# Shaping a minibinder against phosphoglycerate mutase

The target was phosphoglycerate mutase from Chloroflexota.

Target sequence: MLILFYSFHTSSVDNEAGRASGHADVPLSALGRQQARELGQRYAAQPFDAVFSSDLQRAVLTAELAFADRLLPLVRDARLRECDYGNLTQAPFVQVERERRQHLMEPFPQGESVFMVVQRVGDFLRDILRDYDGKTIAVIGHGATRYGLEYWCHTASLEEIVFAPHEWRTSNIWRYEVQEENFTRRSFVP

Starting binder sequence: MITKREAAERFLKALKEGSSENLEDLLEATVEAFKREGIDVEELLPGMDYPRAVGRVKLLSEEILK

Co-folded model of the target and the binder:
């Protein structure tokens, strides 16, 4: 069994402008940099064997700032990226949220579906379980990345996961247990 | 009960001081005060992550206090 602690990247310049960045490689805001250091303090007593992030700078810098004082491998993985919104990249977040129901299985034009994100997160989890079984890791990612973790680590449908009532956590910390049986119980995935 | 200006001041103070207390409750209270006074906070949609929500309310708070 692998123990995975998950956090969203902290606030970006696009977050504060109300835009959905997708794969646009925007920086953290000044608030986001402060939030990342505070996240690090919340993790201070938790040991880790490695830290993973998406390769988008807002996730990379969140991980670097949060774990700056620790001697840990920090590994970037593009499979942890946010959903690619294609033609809606950096569109108003409200617009992207309004259209998301239509794009759970069908890609955003020139982009990805939410389920394509779930699939690449699953590929990441299988590889990490192979290499880190019995270990504890941290992952810094995005909104759609967490949908992938919920899908593979729990039993709810993708629709239930994506459209559940909002959940805010002041800690910005979620905990998942990853094991081989997570993938066998999802043997049919349309 | 609290005005949008009082809520904005409380929210920004809590962010500046790095409080670990009930920021989620403070965020909800701030959004409610803004909505009561006609501020368009954009409905918090299912799936909005916490950093995005905090950043949005921070910007609105700063605009209110200008």
């Amino acid at each position: 069994m692998l123990i995975l602690f998950y956090s969203f990247h902290t606030s970006s310049v696009d977050n504060e402008a109300g835009r959905a960045s997708g794969h646009a490689d925007v920086p953290l805001s000044a608030l986001g940099r402060q939030q990342a250091r505070e996240l690090g303090q919340r993790y201070a007593a938790q040991p880790f064997d490695a830290v993973f992030s998406s390769d988008l700078q807002r996730a990379v810098l969140t991980a670097e700032l949060a774990f700056a004082d620790r001697l840990l491998p920090l590994v970037r993985d593009a499979r942890l990226r946010e959903c690619d919104y294609g033609n809606l990249t950096q569109a108003p977040f409200v617009q992207v949220e309004r259209e998301r129901r239509q794009h759970l299985m069908e890609p955003f034009p020139q982009g990805e579906s939410v389920f394509m994100v779930v699939q690449r997160v699953g590929d990441f989890l299988r590889d990490i379980l192979r290499d880190y079984d019995g270990k504890t890791i941290a992952v810094i990612g995005h909104g759609a990345t967490r949908y992938g973790l919920e899908y593979w680590c729990h039993t709810a449908s993708l629709e239930e996961i994506v459209f559940a009532p909002h959940e805010w956590r002041t800690s910005n910390i979620w905990r998942y247990e990853v094991q081989e049986e997570n993938f066998t119980r999802r043997s049919f995935v349309p | 009960m609290i005005t949008k200006r009082e809520a904005a001041e409380r929210f920004l103070k809590a962010l500046k001081e790095g409080s670990s207390e009930n920021l989620e409750d403070l965020l909800e209270a701030t959004v409610e005060a803004f909505k009561r006074e006609g501020i368009d906070v954009e409905e918090l949609l299912p799936g909005m992550d916490y950093p995005r929500a905090v950043g949005r309310v921070k910007l609105l708070s700063e605009e209110i206090l200008k």

All structures and outcomes here were computed, not measured, with each effect inferred by comparing predicted interfaces.

## 1. Positions 45, 50, 51 and 52

The first design changed the binder's L to I at position 45 in helix 3 and, in helix 4, Y to D at 50, P to G at 51 and R to D at 52. The starting binder could not be placed reliably, so its contacts were unknown. The binder bearing these changes was predicted to underperform it. Its placement was also uncertain, leaving the result unexplained.

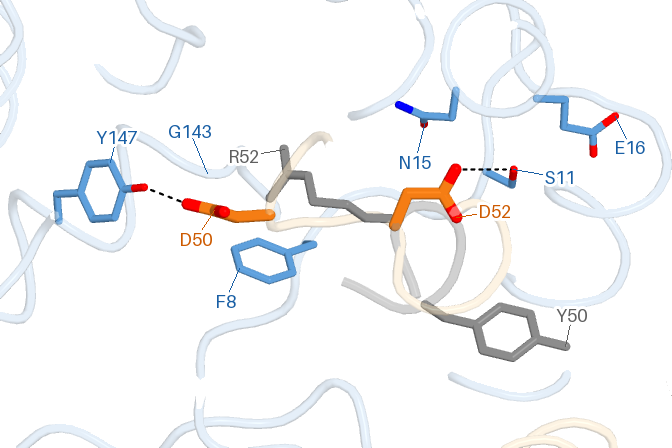
Y to D at 50 and R to D at 52, with old side chains (gray) overlaid on the new (orange), near target F8, N15 and E16 (blue). Throughout, dashed lines are the polar contacts of just the one model drawn; a bond that most other predictions lack is treated as absent in the text.

## 2. Positions 42, 51, 52 and 58

Evaluated next, in the same helices, were E to D at position 42, P to S at 51, R to K at 52 and K to E at 58. This binder was predicted to bind more weakly than the start. No trustworthy contacts emerged to explain why.

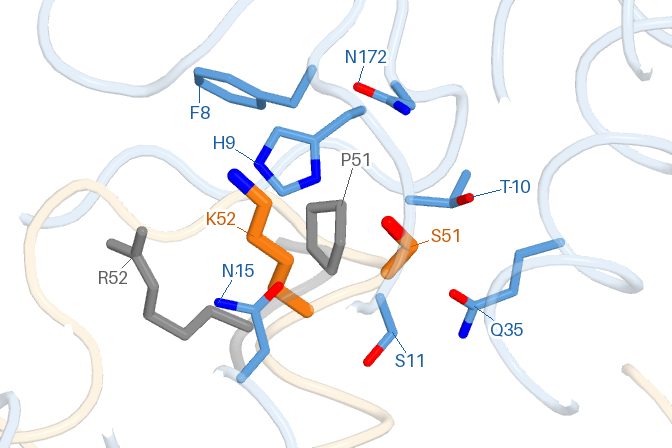
P to S at 51 and R to K at 52, near target F8, S11 and N15.

## 3. Positions 45, 52, 54 and 55

Those helices then received L to K at position 45, R to V at 52, V to I at 54 and G to E at 55. The predicted affinity trailed that of the start, again without a dependable binding arrangement.

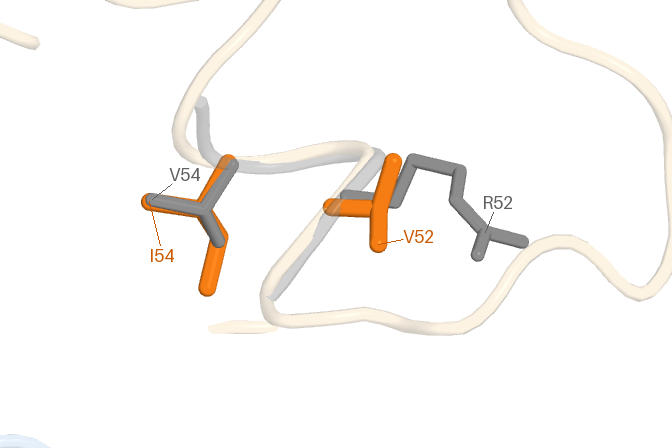
R to V at 52 and V to I at 54, old binder overlaid on new, with no target residue near enough to draw.

## 4. Positions 50 and 52

Helix 4 received Y to L at position 50 and R to D at 52. The binder bearing both was predicted to perform like the start, which remained the best design so far. With neither reliably placed, this revealed little about either side chain.

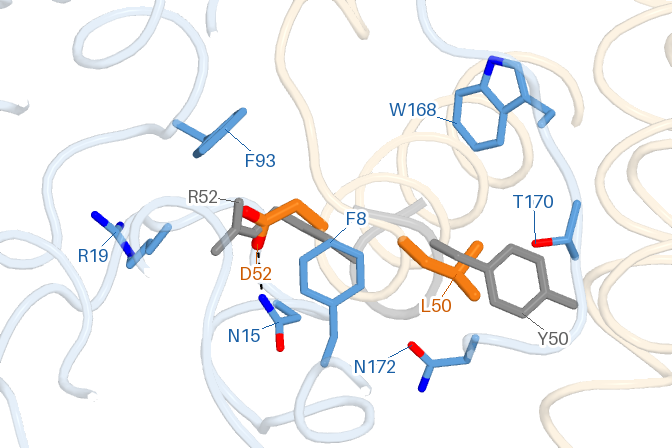
Y to L at 50 and R to D at 52, near target F93, W168 and T170.

## 5. Positions 19 and 47

This design evaluated S to D at position 19, in a loop, and G to Q at 47, in helix 3. It was predicted to bind more strongly than the start, and both changes were kept.

A defined interface appeared. Binder Q47 lay against target H166 and made a backbone hydrogen bond to it, while binder D19 found no consistent partner. Q47 was thus the more direct candidate, although neither change was tested alone.

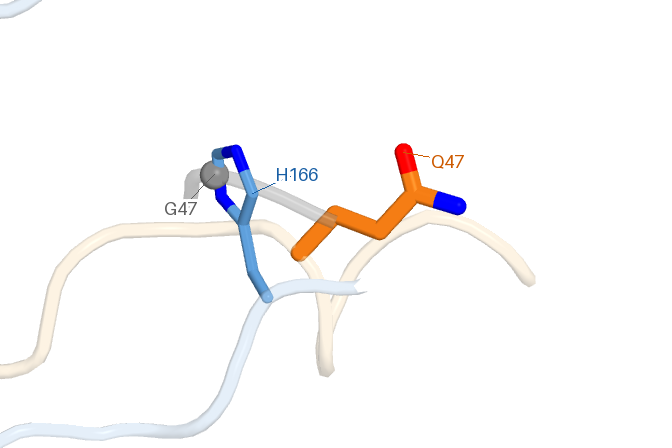
G to Q at 47 beside target H166, with the old binder overlaid on the new.

## 6. Positions 28, 45, 46 and 55

The changes were E to V at position 28 in helix 2, L to R at 45, P to V at 46 and G to N at 55. Binder E28 and the backbone of L45 had engaged target W168. Binder P46 had grazed target H166 and W168, and binder G55 had skimmed target S11, E16 and L31.

The predicted affinity fell far below that of the best design so far, and the placement became uncertain. Disturbance around target W168, or crowding where glycine had left room, could have contributed.

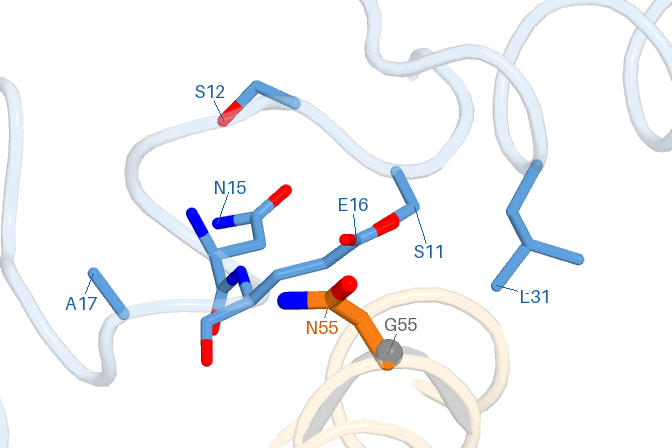
G to N at 55, overlaid on the earlier arrangement, near target S11, E16 and L31.

## 7. Positions 47 and 50

Q to G at position 47 accompanied Y to L at 50. Binder Q47 had contacted target H166, and binder Y50 had rested against target W168 and T170. The binder bearing this pair was predicted to underperform the best design so far, and could not be placed reliably. Glycine may have loosened helix 3, or leucine may have replaced the aromatic ring poorly.

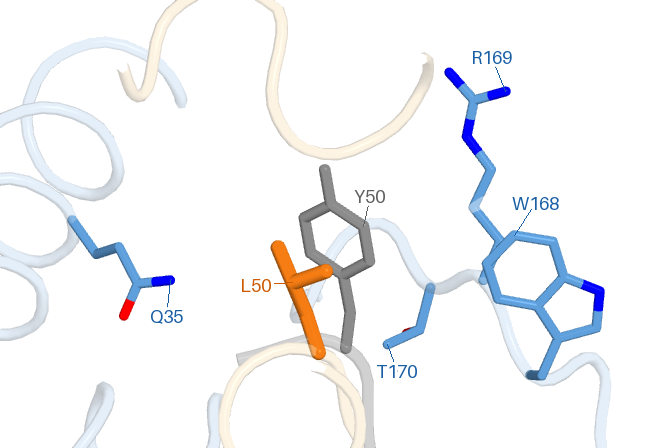
Y to L at 50, near target W168, R169 and T170.

## 8. Position 46

P to S at position 46 was evaluated alone. The proline, in helix 3, had only brushed target H166 and W168. This binder was predicted to bind far more strongly than the best design so far, and replaced it.

The backbones of binder S46 and target H166 formed a hydrogen bond, and the binder shifted. Its L23 reached target L31, its E24 hydrogen-bonded to the backbone of target S171, and its E28 left target W168 for a salt bridge with R169. Binder E42 and L44 lost contact with target V94 and E97, respectively. Proline restricts the backbone and lacks an amide hydrogen, so removing it plausibly allowed the main chains to pair.

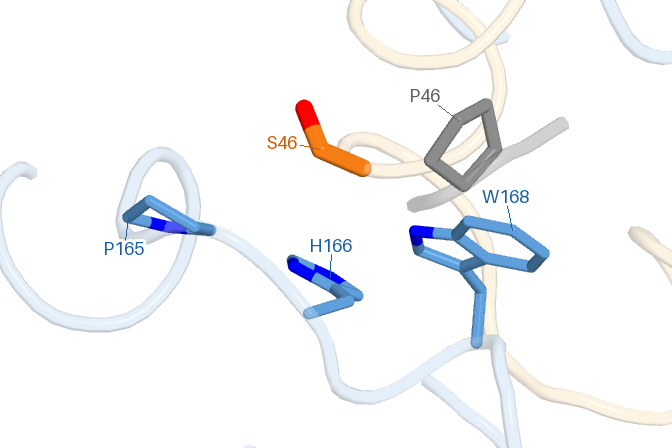
P to S at 46, beside target P165, H166 and W168.

## 9. Positions 23 and 44

L to M at position 23 and L to A at 44 replaced leucines in helices 2 and 3 that had met target L31 and V94, respectively. The predicted affinity trailed that of the best design so far. Neither new residue held a consistent contact, suggesting lost hydrophobic packing, though their shares could not be separated.

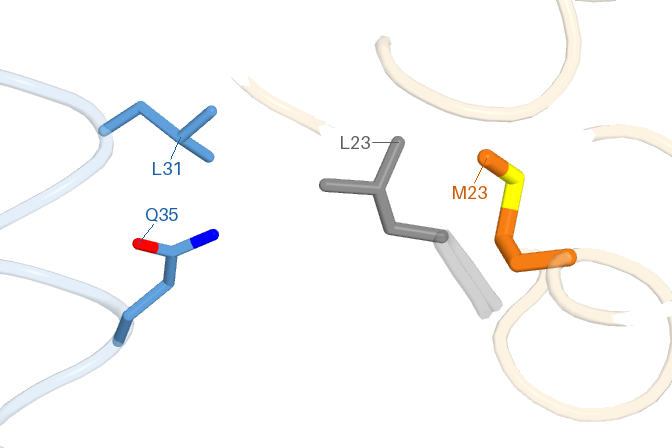
L to M at 23, near target L31 and Q35.

## 10. Positions 21, 24, 27 and 49

This design combined E to N at position 21, E to K at 24, L to M at 27 and D to N at 49. In the binder's loops, E21 had grazed target E38 and D49 had met target F8. In helix 2, E24 had engaged target T170 and S171, and L27 target W168. The resulting binder was predicted to underperform the best design so far by a wide margin.

Binder N21, M27 and N49 kept their partners, but K24 lacked the hydrogen bond to target S171. Despite new contacts elsewhere, binder Y50 also lost target R169, T170 and S171. A looser hold on that loop was a plausible cause.

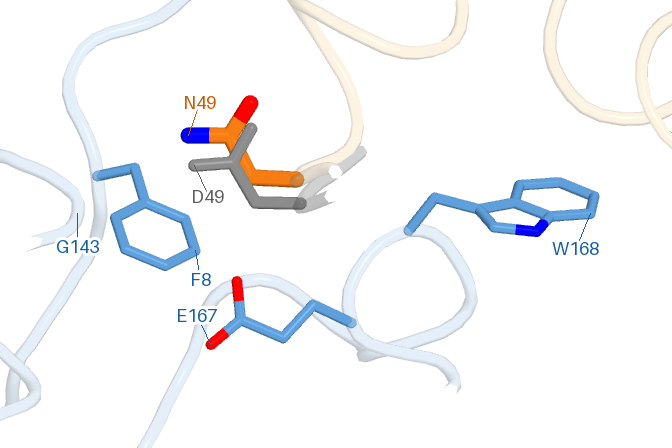
D to N at 49, near target F8, E167 and W168.

## 11. Position 20

Evaluated next was S to A at position 20, a loop residue that had hydrogen-bonded to target E38. This binder was predicted to bind far more weakly than the best design so far, and its placement became unreliable. Alanine is serine without the hydroxyl, so that group probably anchored the loop to the target's carboxylate.

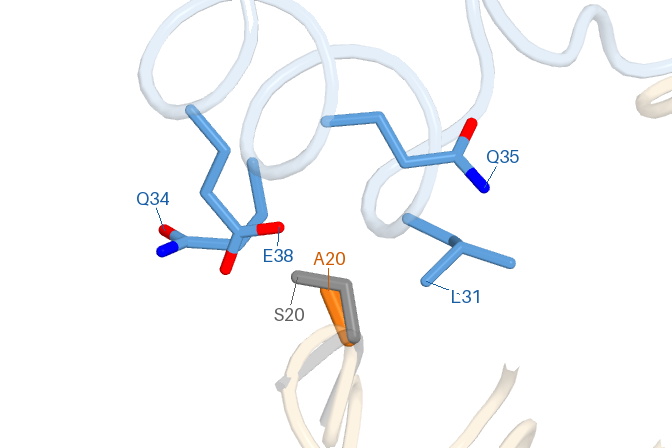
S to A at 20, near target Q34, Q35 and E38.

## 12. Positions 28, 31 and 58

The changes were E to Q at position 28, V to D at 31 and K to N at 58. The old residues had contacted target R169, W168 and E16, respectively. The modelled affinity lagged far behind that of the best design so far, with no dependable arrangement. Neutralizing a salt bridge, putting a carboxylate against tryptophan or removing a positive charge near glutamate could each have hurt.

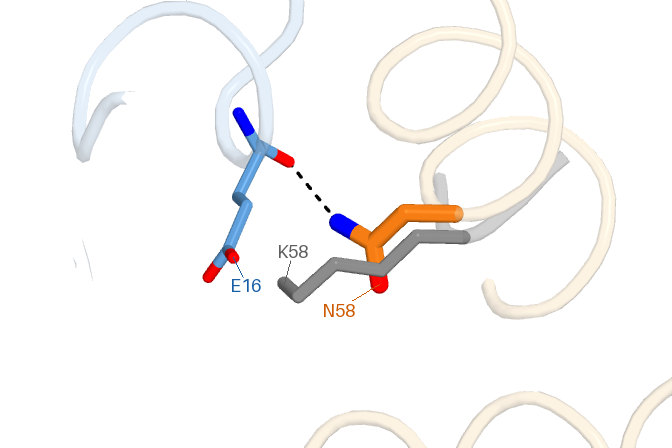
K to N at 58, beside target E16.

## 13. Positions 18, 21 and 54

G to A at position 18 and E to S at 21, both in a loop, joined V to I at 54 in helix 4. The old contacts were faint: glycine with target L31 and Q34, glutamate with target E38, and valine with target L31. The binder bearing these changes was predicted to outperform the best design so far, and was carried forward.

Binder A18 settled against target A30, while binder S21 and I54 touched the target only lightly. Binder Q47 gained hydrogen bonds to the backbone of target F163 and A164. The added methyl groups, or less repulsion near target E38, may have helped.

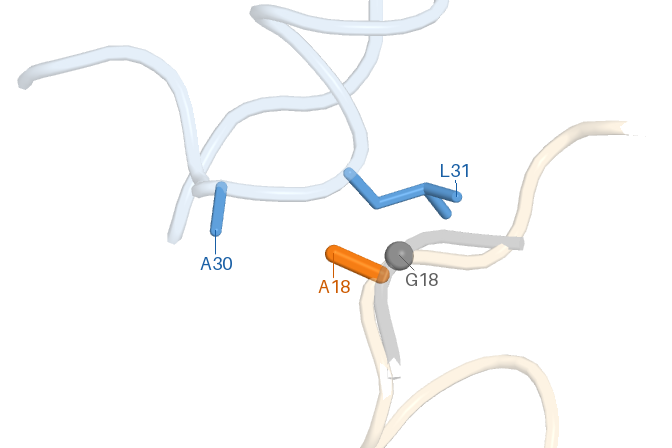
G to A at 18, beside target A30 and L31.

## 14. Positions 46, 52 and 56

This design evaluated S to K at position 46, R to Q at 52 and R to Q at 56. Binder S46 had paired with target H166. In helix 4, R52 had formed a salt bridge with target E82 and touched F93, while binder R56 had met target V94. The design was predicted to bind more weakly than the best design so far.

Binder K46 kept the backbone bond, but Q52 lost the salt bridge and Q56 made only glancing contacts. Binder E24 and V31 also lost their partners, so a loosened helix 2 may have contributed.

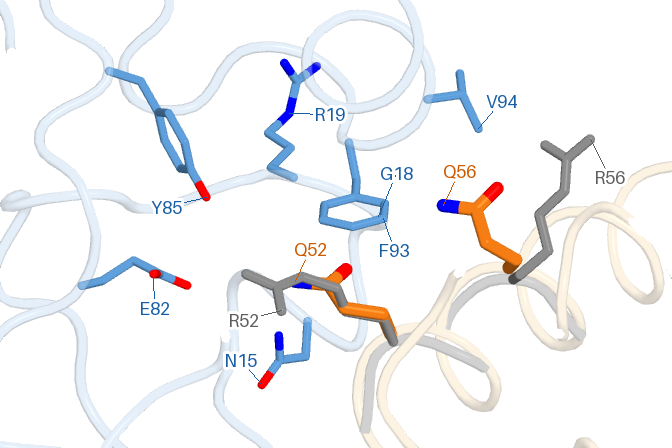
R to Q at both 52 and 56, near target E82, F93 and V94.

## 15. Positions 15, 23, 52 and 56

The changes were L to I at position 15 in helix 1, L to M at 23, R to Q at 52 and R to Y at 56. Binder L15 had brushed target L31, which binder L23 contacted more fully. The arginines had engaged target E82, F93 and V94. The predicted affinity exceeded that of the best design so far, and all four changes were kept.

Binder M23, Q52 and Y56 lay against target L31, F93 and V94, respectively, while binder I15 stayed peripheral. Binder S20 gained target Q34 and Q35, and the backbone of binder S21 bonded to target E38, although binder Q47 lost target F163 and A164. Tyrosine's ring may have suited the nonpolar patch. M23 and Q52 had both appeared in poorer designs, a reminder that a group's outcome cannot be assigned to each member.

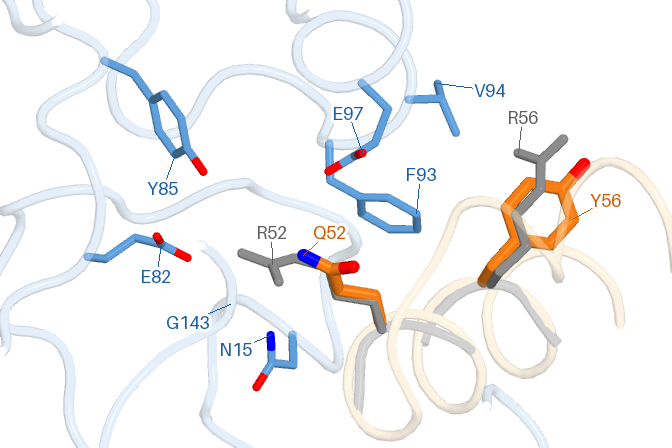
R to Q at 52 and R to Y at 56, near target E82, F93 and V94.

## 16. Positions 19, 20 and 48

The binder's loops received D to I at position 19, S to E at 20 and M to E at 48. The aspartate had grazed target L31, the serine had engaged target Q34, Q35 and E38, and the methionine had rested on target F93. The binder bearing these changes was predicted to fall far short of the best design so far, and lost its defined placement. Glutamate could have repelled target E38 or suited target F93 poorly.

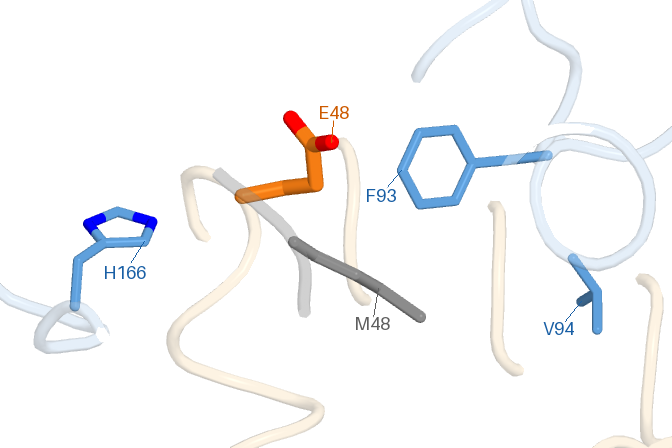
M to E at 48, near target F93, V94 and H166.

## What the predictions favored

Design 15 was the best overall, with a confidently modelled interface and predicted binding far stronger than the start's.

Final binder sequence: MITKREAAERFLKAIKEADSSNMEDLLEATVEAFKREGIDVEELLSQMDYPQAIGYVKLLSEEILK

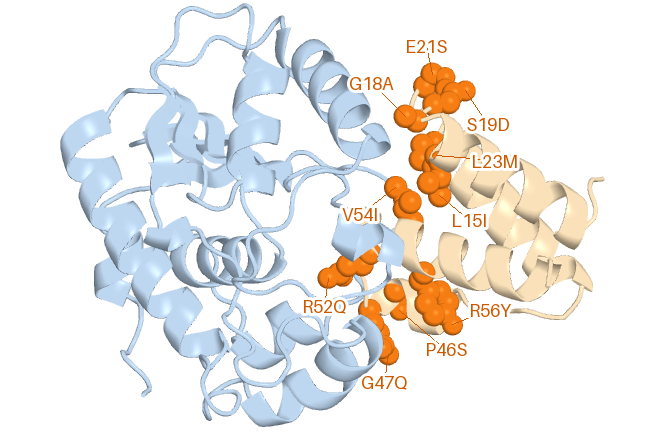
The final complex, with the target pale blue, the binder pale orange and side chains differing from the start as orange spheres.

The clearest preferences came from single changes: serine at binder position 20, hydrogen-bonding to target E38, and serine over proline at 46, pairing with the backbone of target H166.

Less directly, the predictions favored nonpolar or aromatic binder residues at 27, 31, 45, 50 and 53 around target W168. Glutamates at 28 and 42 paired with target R169, and another at 24 bonded to target S171. Binder A18 and M23 covered target A30 and L31, binder M48 and Y56 covered target F93 and V94, and binder K58 met target E16.

The predictions argued most directly against removing the hydroxyl at 20 or keeping proline at 46. Acidic residues at 20, 31 or 48, lysine at 24 and loss of the charge at 28 also looked worth avoiding, though each was tested only alongside other changes.